Variants of a helical minibinder against ribose-phosphate pyrophosphokinase 1

The starting design is a helical minibinder of 111 residues that lays its second and third helices across ribose-phosphate pyrophosphokinase 1 (prs1) from Archaeoglobus fulgidus. All structures and binding effects described here are predicted by computation, not measured in a laboratory.

Target sequence: MVILVGGTNGLMALKVAKISGLPLCYSHVDRYPDGEKYFRFASNIDGEDVVIFNSMHPNPDEIIFETLLIAETAYSNGARSVTCVFPYFAYARSLDTVKGEALPIKTVVKVLKAAGVKKIITVDFHLQENVFGVEHVDLTGMEKLAEYCLEEFSDSFTVLAPDEKAAFWAEKFAAKANCDVVALRKIRIDAENVIIDDLRTGVEGDVVIVDDIVSTGGTVCQAARIAKRAGARRVFVACTHAILARDAMMRILESGIEDIVSTDTILSPVSHVSVADVIASALS

Starting binder sequence: SPEKIEELLQLIEKLIDRIEKLAEKIKGDPLELLVEIYELAEAIYRLFNELLKLGNSDIAEEVIQLAEAIMDLLTEIFQLAHQGSPEKLRDKIKRLAELIQTLADKLEQLS

In silico complex, binder last:
């Protein structure tokens, strides 16, 4: 089993290789003048099980194509199998569609399988269902995030799920932190407005808002305002995947959120919690 | 390729210039400073991936040795900018530029 360094998570691949003791393989990745992707293995991978690391961020379509190109090239060069680690897996927003709407997760899974991907490893996969049709292992960063929050944010807090869907991850986090979970309920008044229902009992002390993904920051900023009105002393955010636009980070810092932490599934100035050891254990 | 190495050296030069110009922003708008630090960190992380894509084990070893220090330093710079500690921030910015220059020096040895 060899770990390819030339993917979009080269630093994650290096960390995992160091922890697992697995050997590295190298590649040259570039573009032709017309924009077409170039790929070549720089190591001999004949007879090897190749592991690819590609978070699908910030350019999910390009990264998906790169993964297909690498997988096909690996088999053409005598690879025995290809395993893909997608620390962040895009296109997993919903399985529900309206008339005429694409369901891109079906397309992505189909092409990964056609390229011969044998095993997929994810961290906190948003859909919480096996959609792949190949071996899938979904790992969690929630225990590592909980340890960080207990050590660096507060030794005692309530966990707040910003909506009912986030309760799944908030409960995993809270089980490690040995604390209570409160989930916010979204009650739609009209197309633009949501009423918050369940914090009328109050919240005292510190609060950590927990979700798998933070993107625009709107949801966590709204949850923080509600927690503060309910009596929270300090409000923090912990998420697995911080897909923060520049405005989102500033909005979060200005909203009365004391601090934010994420895992290193997407690298940023707040990605203080490494999941490399969790991934390394799944490869052994 | 020599063309890719030259492209990355030019990118590094631009990044060092941006890092050094952070010092000019310390006493300006705090939000603009935080935004520039965040964008600079993203650019530096992309540089690491581009260096690893060269398929060169000597460059990969240099990235491994420097990446943790650079990432820790970017975290410290971001925290100091948020907390308003100008003198410590200047020292960290200078150190960051020095570490990024080390990558350029290593890359030049290949050309």
């Amino acid at each position: 089993m060899v770990i390819l360094v030339g993917g979009t998570n080269g630093l994650m691949a290096l960390k995992v290789a160091k922890i697992s003791g697995l050997p590295l393989c190298y590649s040259h990745v570039d573009r032709y003048p017309d924009g077409e992707k170039y790929f070549r293995f720089a190591s001999n991978i004949d007879g090897e099980d190749v592991v690819i690391f590609n978070s699908m961020h910030p350019n999910p379509d390009e990264i998906i194509f790169e993964t297909l190109l690498i997988a096909e090239t690996a088999y053409s060069n005598g690879a025995r199998s290809v395993t893909c680690v997608f620390p962040y897996f895009a296109y997993a927003r919903s399985l529900d569609t309206v008339k005429g709407e694409a369901l891109p997760i079906k397309t992505v899974v189909k092409v990964l399988k056609a390229a011969g991907v044998k095993k997929i490893i994810t961290v906190d996969f948003h859909l919480q269902e096996n959609v792949f049709g190949v071996e899938h292992v979904d790992l969690t960063g929630m225990e590592k995030l909980a340890e960080y929050c207990l050590e660096e944010f507060s030794d005692s807090f309530t966990v707040l799920a910003p909506d009912e869907k986030a309760a799944f991850w908030a409960e995993k986090f809270a089980a490690k932190a040995n604390c209570d979970v409160v989930a916010l309920r979204k009650i739609r008044i009209d197309a633009e407005n949501v009423i918050i229902d369940d914090l009328r009992t109050g919240v005292e002390g510190d609060v950590v808002i927990v979700d798998d993904i933070v993107s625009t920051g709107g949801t966590v900023c709204q949850a923080a305002r509600i927690a503060k009105r309910a009596g929270a002393r300090r409000v923090f955010v912990a998420c697995t995947h911080a897909i923060l636009a520049r405005d989102a980070m500033m909005r979060i810092l200005e909203s009365g959120i004391e601090d934010i932490v994420s895992t290193d599934t997407i690298l940023s100035p707040v990605s203080h919690v490494s999941v490399a050891d969790v991934i390394a254990s799944a490869l052994s | 390729s020599p063309e890719k190495i030259e492209e990355l050296l030019q990118l590094i030069e631009k990044l060092i210039d941006r890092i050094e110009k952070l010092a000019e922003k310390i006493k300006g708008d705090p939000l603009e400073l935080l935004v520039e630090i965040y964008e600079l960190a993203e650019a530096i992380y992309r540089l690491f991936n581009e260096l690893l894509k060269l398929g060169n084990s000597d460059i990969a070893e240099e990235v491994i040795q420097l990446a943790e220090a650079i990432m820790d330093l970017l975290t410290e710079i971001f925290q100091l900018a948020h907390q308003g500690s100008p003198e410590k921030l200047r020292d960290k910015i200078k150190r960051l530029a020095e570490l990024i220059q080390t990558l350029a020096d290593k890359l030049e040895q290949l050309s």

At one end of the interface, binder Leu31, Tyr38 and Phe78 cover a largely nonpolar patch around target Met249, Met250 and Pro269, with acidic residues on its rim. At the other end, binder Asn49 and Leu52 meet the loop near the target's N-terminus, while the backbone of binder Lys53 and Gly55 hydrogen-bonds to a target strand. Each trial edits the best design so far, called the reference, and is compared with it.

Trial 1 makes the edit Val63→Tyr in the third helix, where the valine only grazes target Leu11. The variant underperforms the starting design in silico and is set aside. It cannot be placed on the target with confidence, so the idea that the ring finds too little room remains a guess.

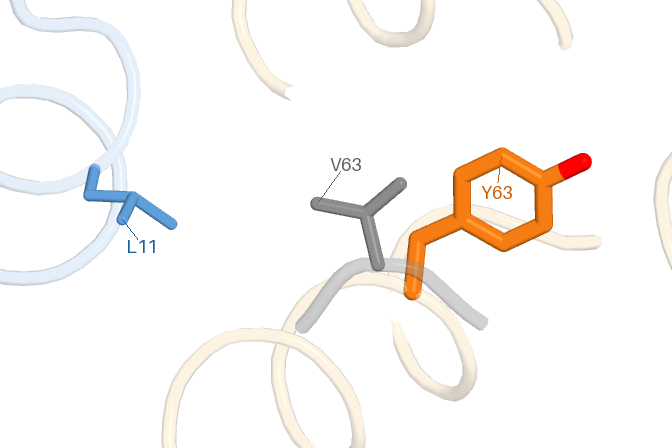
Val63→Tyr near target Leu11, with the old side chain in gray, the new one in orange and the target in blue. Only one of the repeated predictions is pictured each time, with dashes for its possible hydrogen bonds; the description keeps to bonds found in a majority of the models.

Farther along that helix, His82 makes marginal contact with target Leu253 and Glu258, and trial 2 tests His82→Lys. This design outperforms in silico and becomes the reference. Lys82 forms a salt bridge with target Asp259, and binder Leu31 gains contact with target Leu253. Lysine is longer than histidine and more reliably charged, which probably suits this acidic loop.

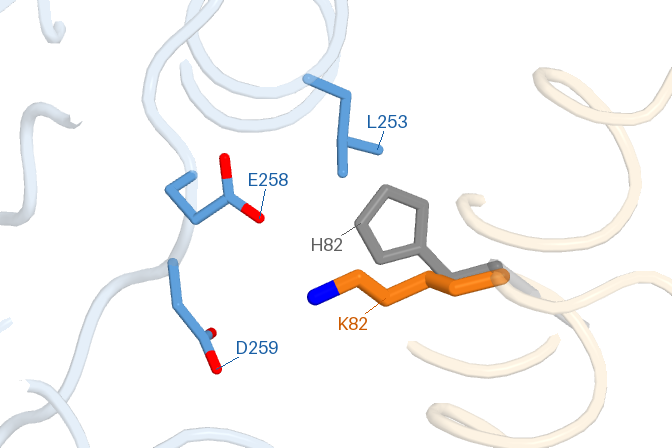
His82→Lys with target Leu253, Glu258 and Asp259.

Trial 3 combines Phe48→Ile in the second helix with Ser57→Tyr at the start of the third. The phenylalanine rests on target Leu11 and the serine on target Tyr26. In silico the pair underperforms by a wide margin, and neither edit is kept. Both contacts survive and Tyr57 also reaches target His28, but the binder shifts, losing contacts with target Arg246 and Met250 at the far end. The changes in bulk may disturb its seating, though this trial cannot separate the two edits.

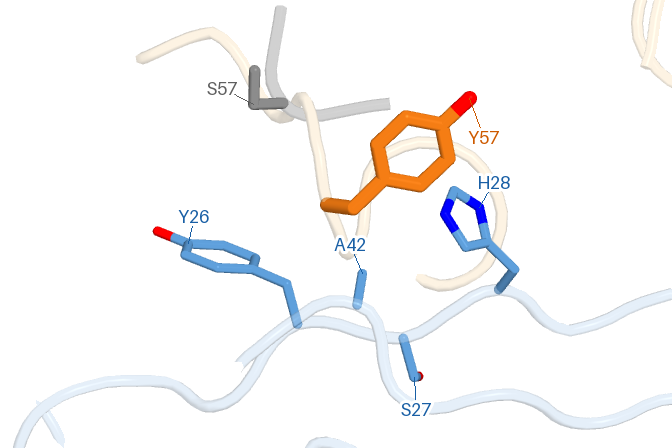
Ser57→Tyr in superimposed binder models, with target Tyr26, Ser27, His28 and Ala42.

In trial 4, Tyr38→Leu replaces a second-helix ring that lies against target Leu244, Met249, Ser268 and Pro269. The variant underperforms heavily in silico, so the tyrosine stays. Leucine retains only Met249 and Pro269, and nearby binder Leu31 loses target Leu253 and Glu254. The smaller, branched side chain seems unable to span the surface that the ring covers.

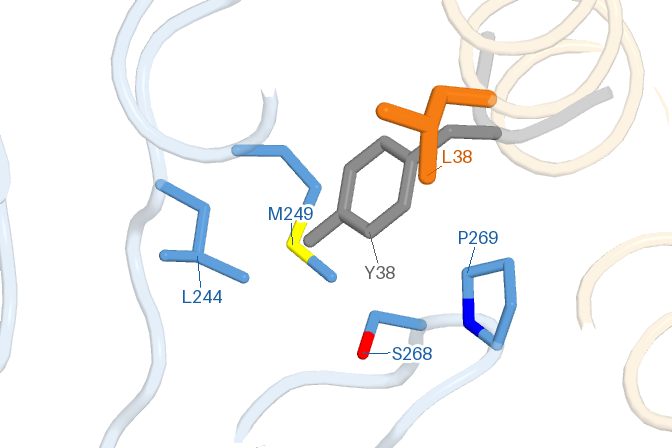
Tyr38→Leu with target Leu244, Met249, Ser268 and Pro269.

Trial 5 tries Leu31→Trp near the start of the second helix, where leucine touches Met250, Leu253 and Glu254 on a target helix. It underperforms the reference in silico and is dropped. Tryptophan meets the same residues, but binder Leu34 loses target Leu253, binder Tyr38 loses target Leu244, and the salt bridge from binder Glu32 to target Arg246 disappears. The large ring apparently unsettles its neighbors without finding new partners.

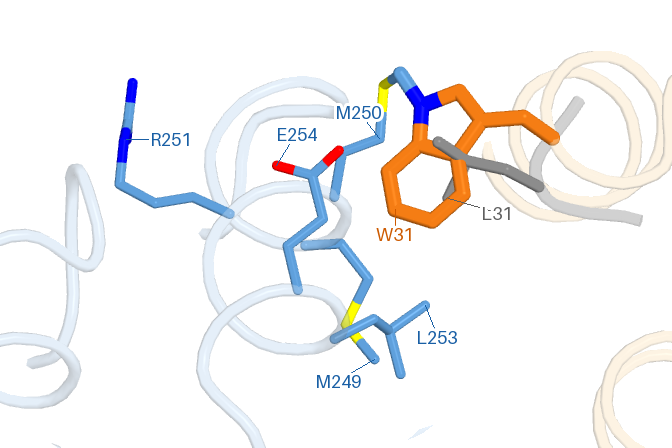
Leu31→Trp beside the target helix carrying Met250, Leu253 and Glu254.

Trial 6 pairs Ser57→Pro with Ile64→Leu, at third-helix positions that contact target Tyr26 and Leu14, respectively. Together they outperform the reference in silico, and both are carried forward. Each new residue keeps its predecessor's partner. Elsewhere, binder Lys82 gains a hydrogen bond to the backbone of target Glu258, while binder Phe48 leaves target Leu11. Proline often fits well at the start of a helix and against aromatic rings, but the pair alone does not show which edit matters.

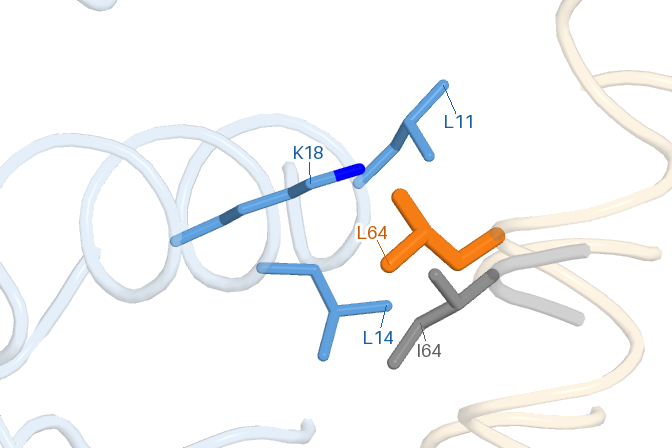
Ile64→Leu with target Leu11, Leu14 and Lys18.

Trial 7 applies Leu64→Ile, restoring the original side chain against target Leu14 while keeping binder Pro57. The result is about level in silico, and the reference retains Leu64. Isoleucine also contacts Leu14, with some contacts traded elsewhere. Since either isomer serves here, the preceding gain most likely comes from the proline.

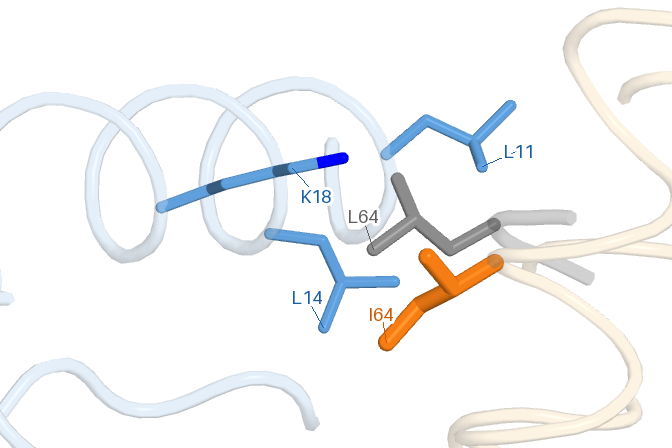
Leu64→Ile with target Leu11, Leu14 and Lys18.

In trial 8 the edit is Pro57→Tyr, at the residue lying against target Tyr26. This variant underperforms severely in silico and is discarded. Its position on the target is too uncertain for contacts to be read. Both designs with Tyr57 fare badly, suggesting that this helix start needs a compact residue, although Phe48→Ile may also have contributed in trial 3.

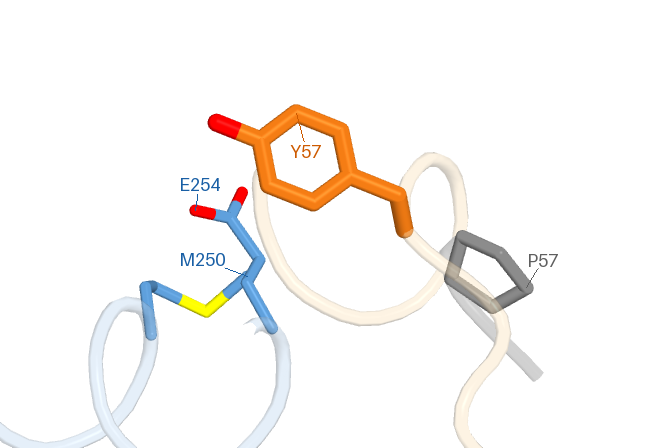
Pro57→Tyr in superimposed binder models, with target Met250 and Glu254.

Trial 9 introduces Leu31→Arg, replacing a leucine that in the current reference touches target Leu253 and Glu254. Arginine outperforms leucine in silico and joins the reference. It forms salt bridges with target Asp247 and Glu254 and lies along Met250, although binder Glu39 gives up its salt bridge to target Arg246. Set beside the tryptophan result, this suggests that the site rewards a flexible, positively charged side chain more than sheer size.

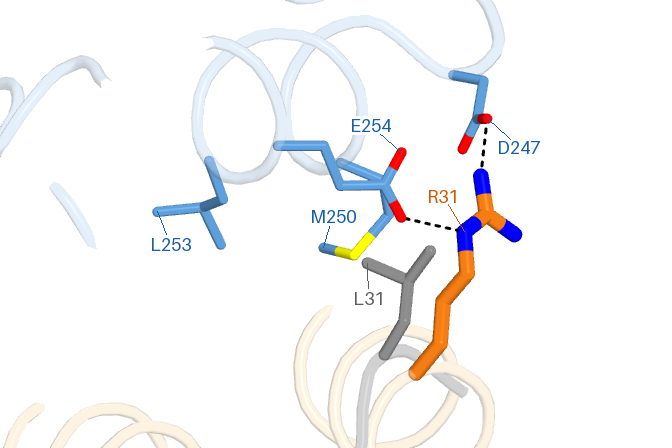
Leu31→Arg with target Asp247, Met250, Leu253 and Glu254.

Asn49, in the binder's second helix, touches target Thr8 and hydrogen-bonds to the backbone of Thr8 and Gly10. Trial 10 makes the edit Asn49→Glu. In silico there is little difference, so the reference stands. Glutamate keeps the Thr8 contact but bonds to the backbone of target Asn9 instead, in what looks like an even exchange.

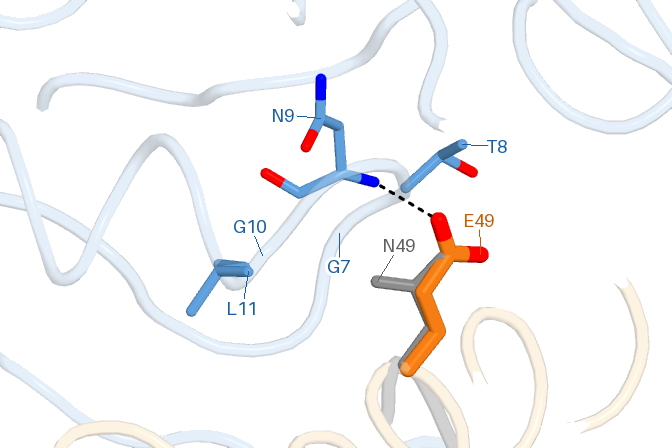
Asn49→Glu beside target residues Gly7 through Leu11.

Trial 11 tests Asn49→Asp, starting from the same asparagine bonded to target Thr8 and Gly10. The variant outperforms in silico and takes over as the reference. Aspartate still touches Thr8, and it hydrogen-bonds to the backbone of both Asn9 and Gly10. A carboxylate is a good acceptor for backbone NH groups, but glutamate has one too, so the benefit probably depends on presenting the charge at the shorter reach.

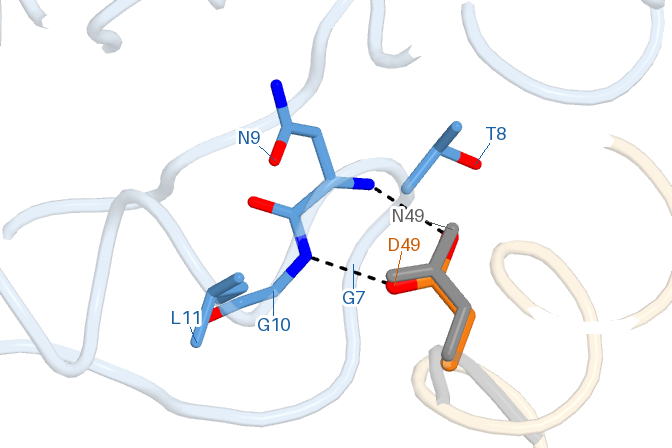
Asn49→Asp beside target residues Gly7 through Leu11.

Trial 12 places Leu54→Ser at the end of the second helix, where leucine only brushes target Ser27 and His28. The design roughly matches the reference in silico and is not adopted. Ser54 makes a hydrogen bond to His28 through its backbone, while binder Phe78 loses contact with target Met250 and Leu253. The leucine side chain appears to add little to predicted binding.

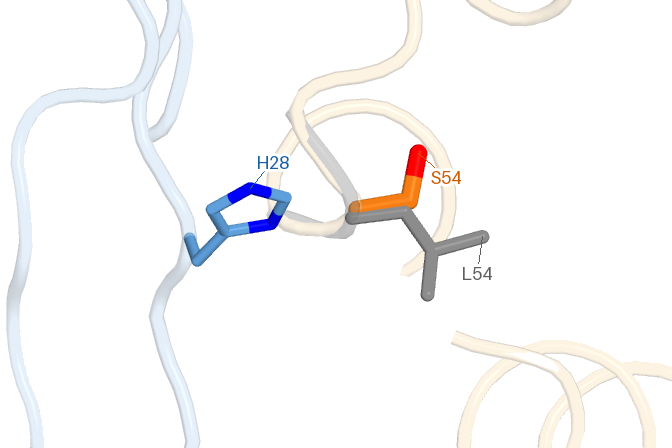
Leu54→Ser next to target His28.

In trial 13, Lys53→Val alters the neighboring residue, which touches target Gly6 and Val29 and pairs its backbone with that of Val29. Performance in silico is essentially unchanged, and Lys53 remains. Valine loses Gly6 but keeps both the contact and the hydrogen bond with Val29. That bond uses only main-chain atoms, which may explain why such different side chains are tolerated.

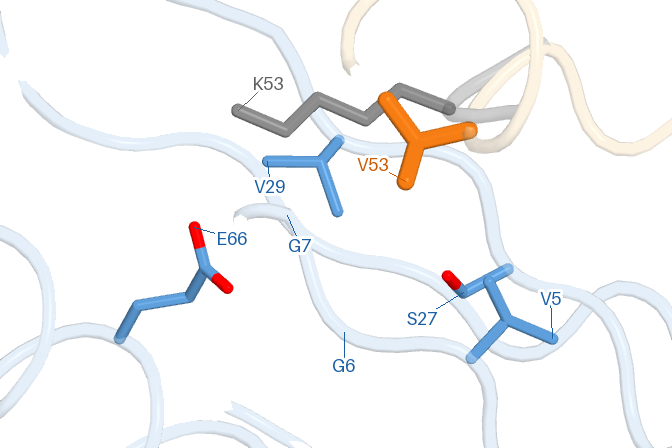
Lys53→Val with target Gly6, Val29 and surrounding residues.

Trial 14 makes the edit Leu52→Tyr in the second helix, where leucine nestles among target Val5, Gly10 and Leu14. Tyrosine underperforms in silico, leaving the reference as it is. The ring keeps those partners and adds target Leu11, yet across the interface binder Arg31 loses its contact with target Met250 and its salt bridge to Glu254. Accommodating the ring may tilt the binder enough to loosen its other end.

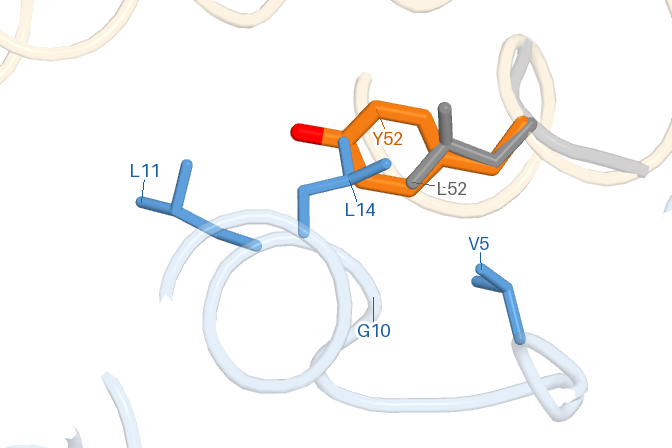
Leu52→Tyr with target Val5, Gly10, Leu11 and Leu14.

The best design of the series is the one from trial 11, which far outperforms the start in silico and has a confidently predicted interface. It carries Leu31→Arg, Asn49→Asp, Ser57→Pro, Ile64→Leu and His82→Lys.

Final binder sequence: SPEKIEELLQLIEKLIDRIEKLAEKIKGDPRELLVEIYELAEAIYRLFDELLKLGNPDIAEEVLQLAEAIMDLLTEIFQLAKQGSPEKLRDKIKRLAELIQTLADKLEQLS

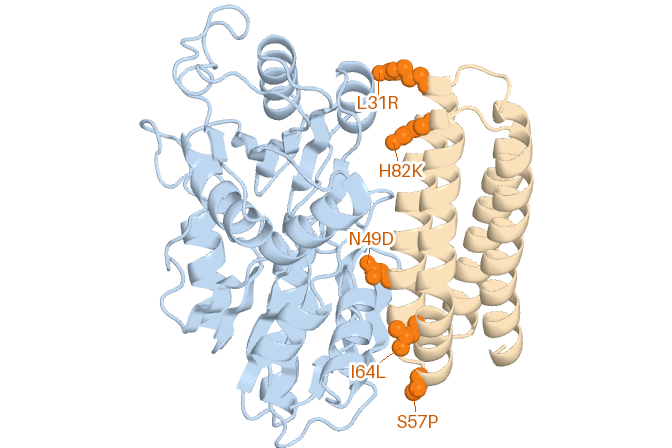
The final complex, with the target in pale blue, the binder in pale orange and the side chains that differ from the start as orange spheres.

Against this target, the predictions favor nonpolar packing with well-placed charges around it. Binder Tyr38 supplies a broad ring over target Leu244, Met249 and Pro269, supported in the model by binder Tyr45 and Phe78, which no trial edits. The acidic rim calls for long, positive side chains, with binder Arg31 facing target Asp247 and Glu254, and binder Lys82 facing target Asp259. At the other end, the preferred binder residues are a short carboxylate at 49 for the backbone of target Asn9 and Gly10, leucine at 52, and proline at 57 against target Tyr26. Binder position 64 accepts leucine or isoleucine, and positions 53 and 54 tolerate the alternatives tried.

The predictions argue against shrinking binder Tyr38 to leucine, and against large aromatic residues at binder positions 31, 52, 57 and 63. Added bulk can make a new local contact while costing others far away, so each edit is best judged across the whole interface.